Scientist: The site on this NIPSNAP domain-containing protein from Pseudomonadota mixes greasy side chains with charged ones, across helices and strands. How does an 81-residue minibinder cover the first kind without leaving the second short of partners?

The target is MIIEQRTYTVKPGAVPAYLDFYMREAMEVQKRHLPNMIGYFSTEFGTLNQIIHMWGYADLDERARCRAELYADPAWQTAVKKLLEMIEVMESKILVPAPFSPIQ

The starting binder is SEEFRELLYEFFSKVGKLYKSGRISSSTASNIEEFSMFKILESEDPEALKRELVEKVKEILENTDGGGEEIAREFLEFLRQ

Colleague: Every structure and binding effect here is predicted by computation, not measured in a laboratory. At the start, the binder's first helix lays F4, L8 and F12 along the target helix bearing A64, A68, Y71 and A72. Its second helix sets M37, F38 and L41 against a patch including target Y71 and L84, while binder E33 pairs with target R63.

Scientist: In which direction do F4S and M37D push binding?

Colleague: Sharply downward, in the prediction, and no reliable pose emerges. Binder F4 lay against target A72, and M37 against target Y71, L84 and M90. Burying an aspartate among those side chains is probably costly, though the smaller serine may share the blame.

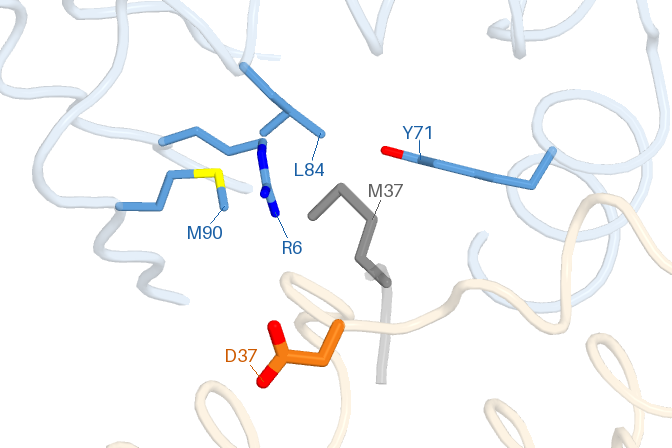
M37D, overlaid on the earlier design's pose near target Y71, L84 and M90, with the old side chain gray, the new one orange and target residues blue. Throughout, dashed lines are the polar contacts of just the one model drawn; only those that persist from model to model count as bonds in the text.

Scientist: Do F4Q and K20E cost us anything?

Colleague: Yes, predicted binding is lost. Q4 keeps no steady hold where phenylalanine met target A72, and binder L41 loses its backbone hydrogen bond to target K81. E20 rests against target L60 more than lysine did, but that apparently doesn't compensate.

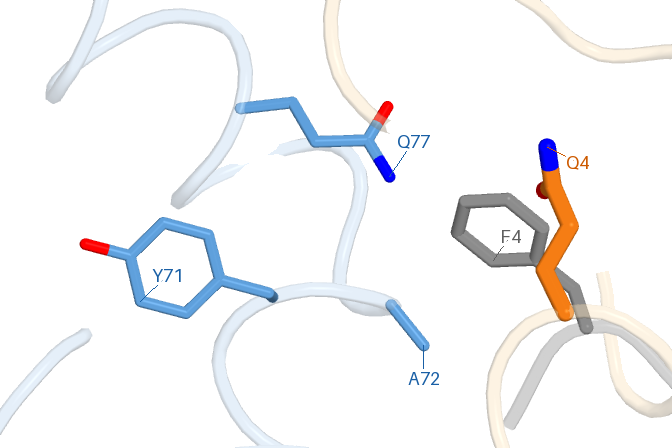
F4Q beside target Y71, A72 and Q77.

Scientist: Is the variant with Y9E, F12W and E33D worse than the running best?

Colleague: No, they're predicted to be comparable, so we keep the starting design. E9 gives up tyrosine's hydrogen bond to target D61, which binder S13 now supplies. The larger W12 extends to target Y71, and D33 pairs with target R6 and R67 as well as R63. Gains and losses may cancel.

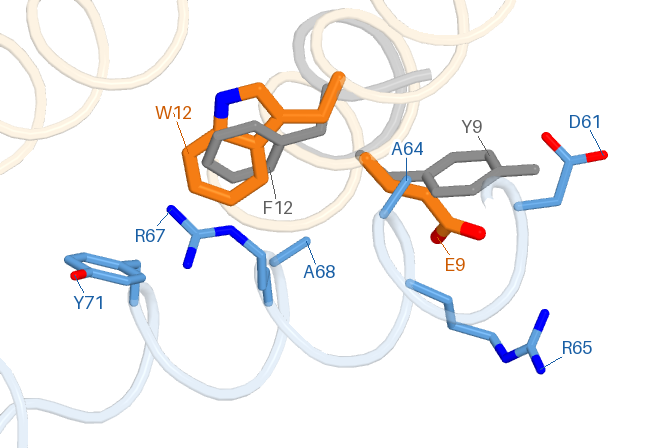
F12W and Y9E among target D61, A64, R65, R67, A68 and Y71.

Scientist: Do S30L and E34M make the binder stick better?

Colleague: No, they make modelled binding worse. L30 covers target M90, E91 and S92, where serine only grazed S92. But M34 can't keep glutamate's hydrogen bond to the backbone of target M90, and binder R5, M37 and L41 each lose a contact. Exposed strand backbone may be better served by polar partners.

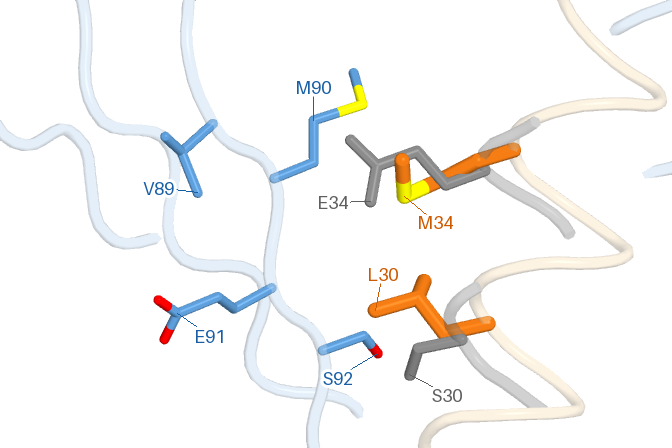
S30L and E34M against target M90, E91 and S92.

Scientist: Which way does affinity move with F35L and P46Q?

Colleague: Upward, by prediction, and this becomes the running best. Neither old residue had a steady contact; L35 just brushes target M90, and Q46 still has none. Elsewhere, binder L8 gains target A72, F12 gains target Y71 and E33 gains target R67, while binder M37 and I40 lose packing. The helices may settle differently, but the contacts don't single out either change.

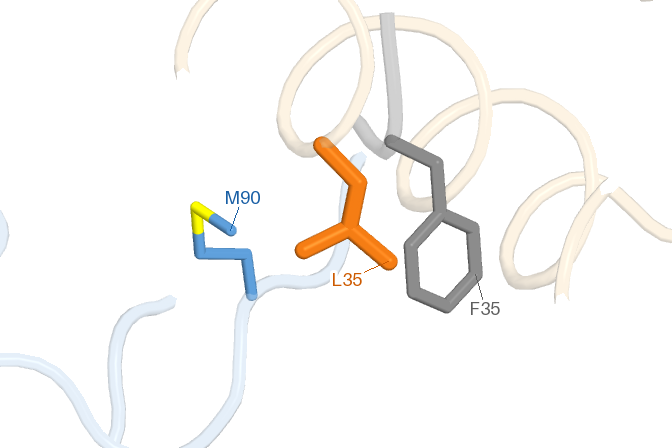
F35L near target M90.

Scientist: From there, where do Y9R, T28E and F38E push binding?

Colleague: Far downward, in the model. R9 still leans on target R65, a like charge, but loses tyrosine's hydrogen bond to target D61. E38 abandons the target L84 that phenylalanine covered, and binder position 28 makes no steady contact either way. Losing both aromatic contacts together may be the trouble.

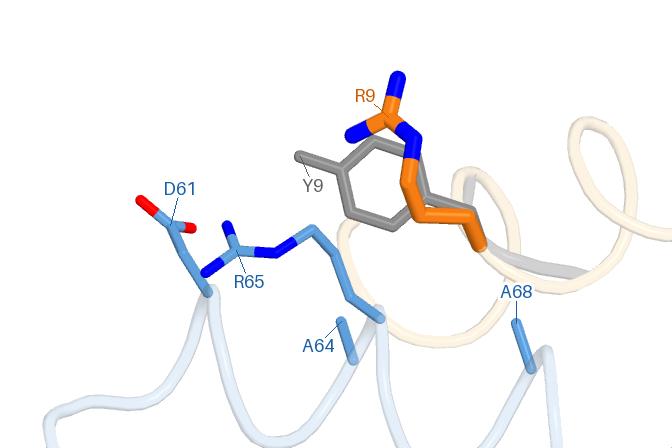
Y9R near target D61, A64, R65 and A68.

Scientist: Do we pay anything for F4Y with F38E?

Colleague: Yes, computed binding drops. Y4 keeps phenylalanine's contact with target A72, but E38 again leaves target L84. Binder L8 and F12 also lose their recently gained contacts with target A72 and Y71. Thinner nonpolar packing is a plausible cause.

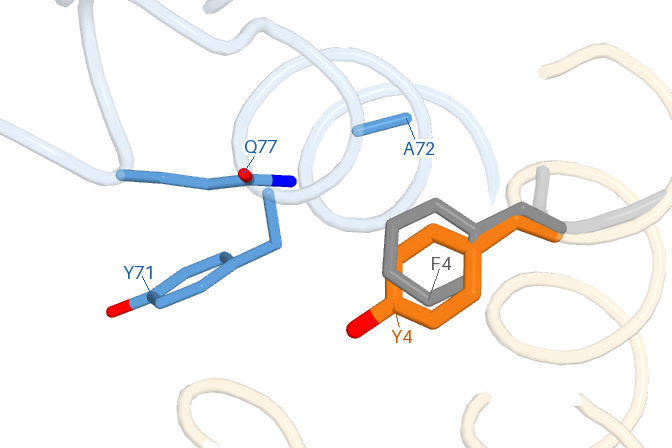
F4Y beside target Y71, A72 and Q77.

Scientist: Does the S26H and E33W variant bind worse than the running best?

Colleague: Yes, it's predicted to be far worse. H26 adds a hydrogen bond to the backbone of target S92, which serine only skimmed. However, W33 trades salt bridges with target R6, R63 and R67 for packing on R67 and Y71, and binder E34 loses its bridge to R67 too. That arginine cluster probably needs negative charge nearby.

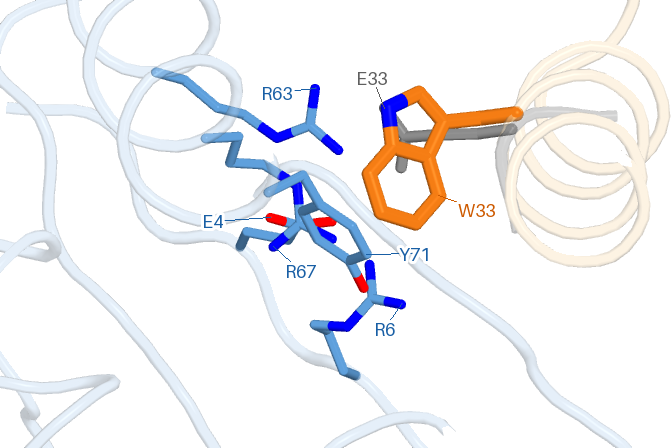
E33W among target E4, R6, R63, R67 and Y71.

Scientist: Would F4R and S26A give a tighter hold?

Colleague: No, the expected binding is much weaker. R4 leaves target A72 and only grazes Y71 and Q77, while A26 loses serine's light touch on target S92. Binder F12 also slips off target Y71. Arginine may be a poor substitute for a ring beside that alanine.

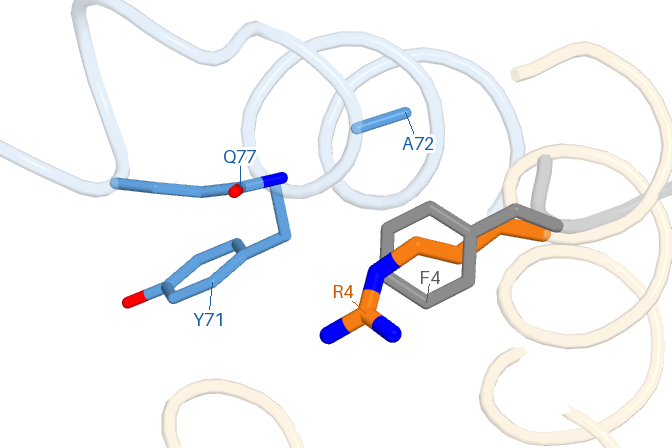
F4R near target Y71, A72 and Q77.

Scientist: Where does affinity go with F4Y and Y19E?

Colleague: Downward, as predicted. Y4 again retains target A72. Binder Y19 made a hydrogen bond to target S92 and lay against I94, and glutamate does neither. That looks like the clearer loss, although the extra hydroxyl on Y4 could contribute.

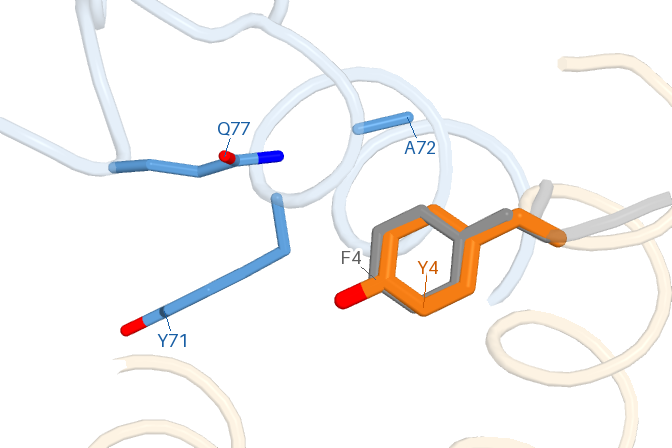
F4Y alongside target Y71, A72 and Q77.

Scientist: In which direction do F4Y, Y9R and G16A take binding?

Colleague: Downward, in the computation. Y4 now only skims target A72. R9 exchanges tyrosine's hydrogen bond to target D61 for a salt bridge with E69, and position 16 moves its faint contact from target L60 to A64. Binder R5 and K20 gain bridges to target E69 and D61, though R5 leaves A68. The new charge pairs apparently don't offset the losses.

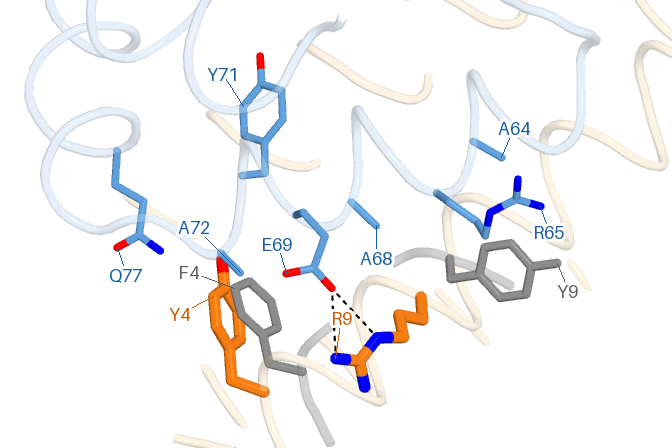
Y9R and F4Y along target A64, R65, A68, E69, Y71 and A72.

Scientist: Is there a cost to F4D and R5H?

Colleague: Yes, a large predicted loss, with no dependable pose. Binder F4 and R5 together covered target A68, E69 and A72. Aspartate removes the ring and histidine removes most of the positive charge, which plausibly leaves this end poorly matched to the acidic E69 and the alanines around it.

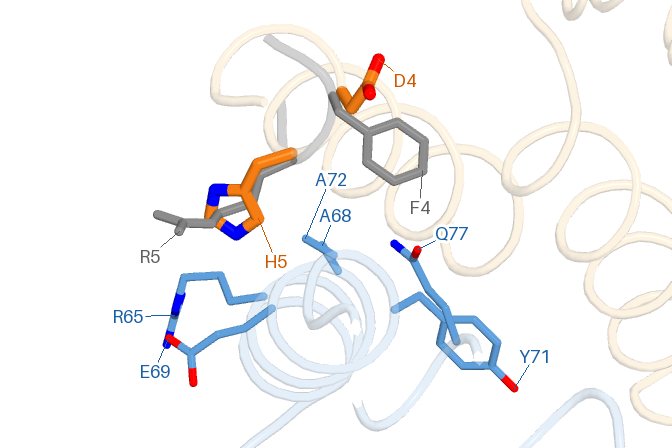
R5H and F4D near target A68, E69, Y71 and A72.

Scientist: Is the L8A and F12Y variant worse than the running best?

Colleague: Yes, far worse in the model. Leucine spanned target A68, Y71 and A72, whereas A8 reaches only A68. Y12 gains a hydrogen bond to target R67 but lets go of A68 and Y71. Both changes uncover Y71, which suggests that this packing is worth more than the added bond.

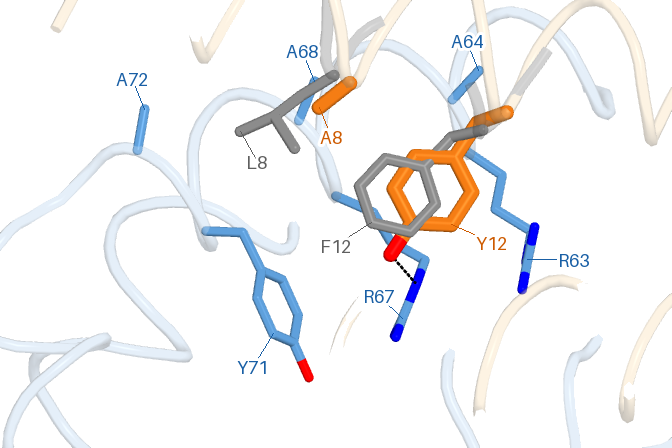
F12Y and L8A facing target A64, R67, A68, Y71 and A72.

Scientist: Do Y9R, G16A and Y19L help the binder stick?

Colleague: Yes, predicted binding improves, and all three enter the running best. R9 again swaps target D61 for a bridge to E69, and A16 lightly touches target L60 and A64. L19 gives up tyrosine's contacts with target S92 and I94 to settle against L60. Binder R5 and K20 gain salt bridges, while F4, R5 and L8 shed some packing.

Y9R and G16A fared worse alongside F4Y, so the difference lies in having leucine at 19, keeping phenylalanine at 4, or both.

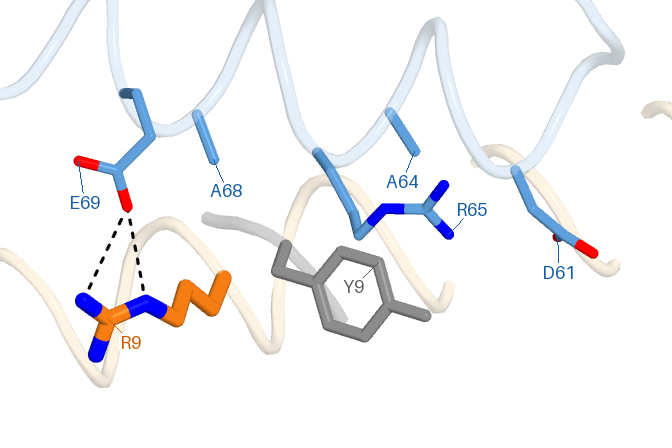
Y9R near target D61, A64, R65, A68 and E69.

Scientist: Which way do F12W, K20N and S26N move affinity?

Colleague: Steeply downward, by prediction, and the pose shifts. W12 keeps phenylalanine's partners, but N20 loses lysine's bridge to target D61, and N26 loses serine's hydrogen bond to the backbone of target S92. Binder R5 and R9 both part from target E69. W12 appeared earlier in a comparable design, so the lost polar links are likelier culprits.

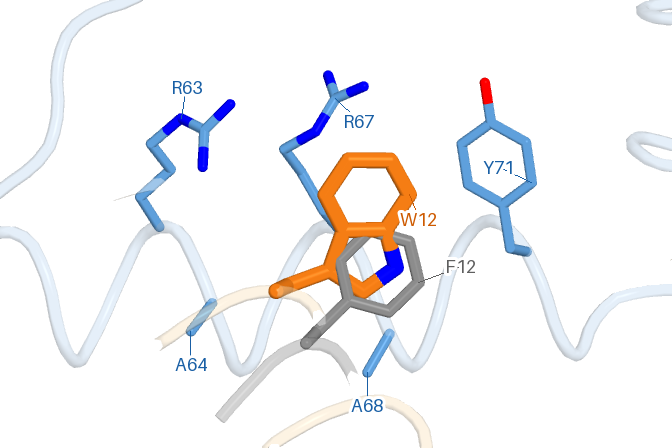
F12W against target A64, R67, A68 and Y71.

Scientist: In which direction do F38E and K50L push binding?

Colleague: Upward, in the prediction, so both are carried forward. In this design binder F38 touched target K81, L84 and E85; E38 keeps only L84. Binder L41 takes over from E42 against target K81, and E42 no longer sits near the like charge of target E85. Binder position 50 has no steady contact before or after.

Easing that repulsion may help, or leucine may stabilize the binder's third helix. F38E appeared in two weaker variants, so it earns no credit alone.

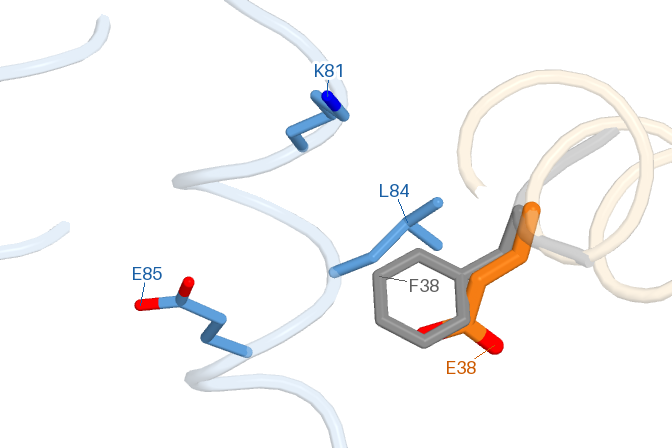
F38E beside target K81, L84 and E85.

Scientist: Do L19I, E33R and L35V cost us anything?

Colleague: Yes, modelled binding falls heavily, and no trustworthy pose is found. Binder E33 paired with target R63 and R67, so arginine there would probably repel them. The leucines lay against target L60 and M90, and their replacements branch close to the backbone, which tends to suit helices less well.

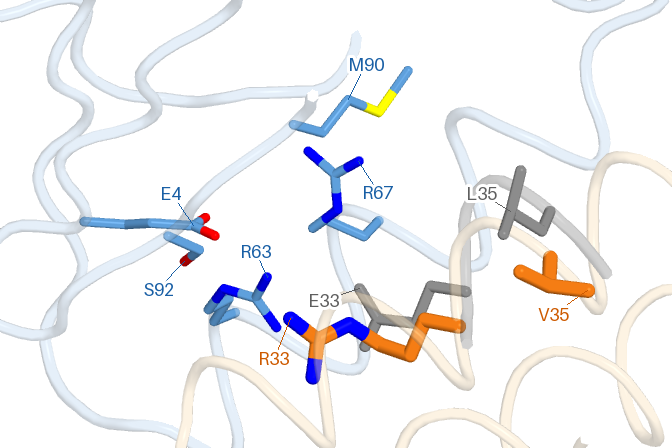
E33R and L35V near target R63, R67, M90 and S92.

Scientist: Does the F12L and E33Q variant fall below the running best?

Colleague: Yes, far below in computed binding. L12 keeps target A68 and Y71 but loses phenylalanine's reach to A64 and R67. Q33 has glutamate's shape without its charge and merely grazes target R63 and R67. Binder L19 and K20 also leave target L60. Lost charge and lost coverage probably both matter.

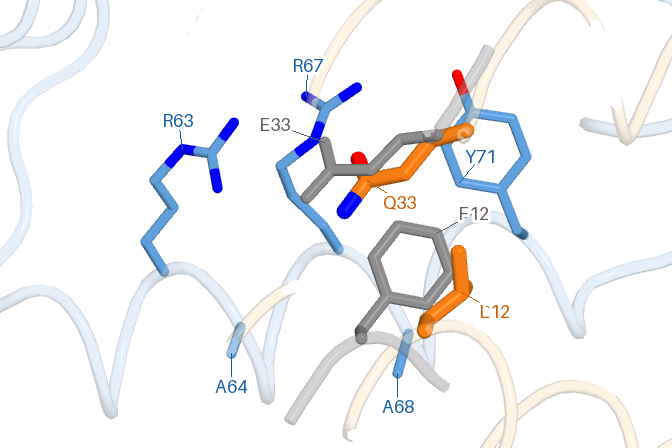
F12L and E33Q facing target R63, A64, R67, A68 and Y71.

Scientist: Which design is best overall?

Colleague: The one carrying Y9R, G16A, Y19L, F35L, F38E, P46Q and K50L. It is predicted to bind far better than the start, with a confidently modelled interface.

Its sequence is SEEFRELLREFFSKVAKLLKSGRISSSTASNIEELSMEKILESEDQEALLRELVEKVKEILENTDGGGEEIAREFLEFLRQ

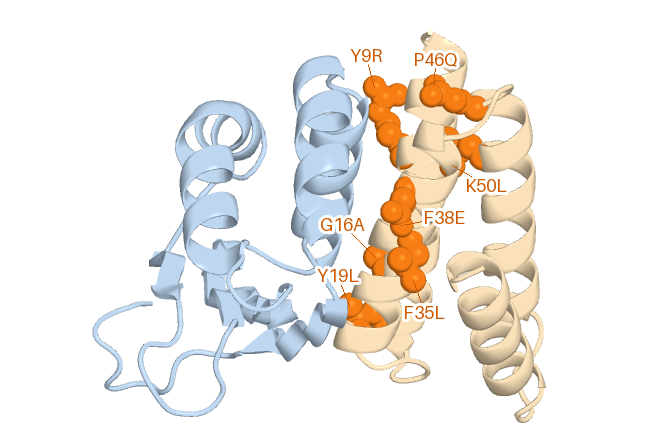
The final complex, with the target pale blue, the binder pale orange and side chains that differ from the start as orange spheres.

Scientist: So what does this target want from a binder?

Colleague: The predictions favor nonpolar cover for target Y71 and the nearby alanines, supplied by binder L8, F12 and M37. Binder L19 meets target L60, L35 meets M90, and L41 meets Q77 and K81.

They also favor acids at binder 33 and 34, facing target R6, R63 and R67, and a lysine at 20 for target D61. Small polar residues at binder 26, 27, 30 and 31 supply hydrogen bonds to the target's strands, mostly to the backbone of M90 and S92.

They disfavor removing or reversing the charge at binder 33, shrinking 8 or 12, and putting an acid at 19 or 37. Every variant replacing binder F4 fared worse, although its contact is absent from the final interface, while positions 9 and 38 seem to depend on context. Since the changes always came in groups, each preference for a single position remains an inference.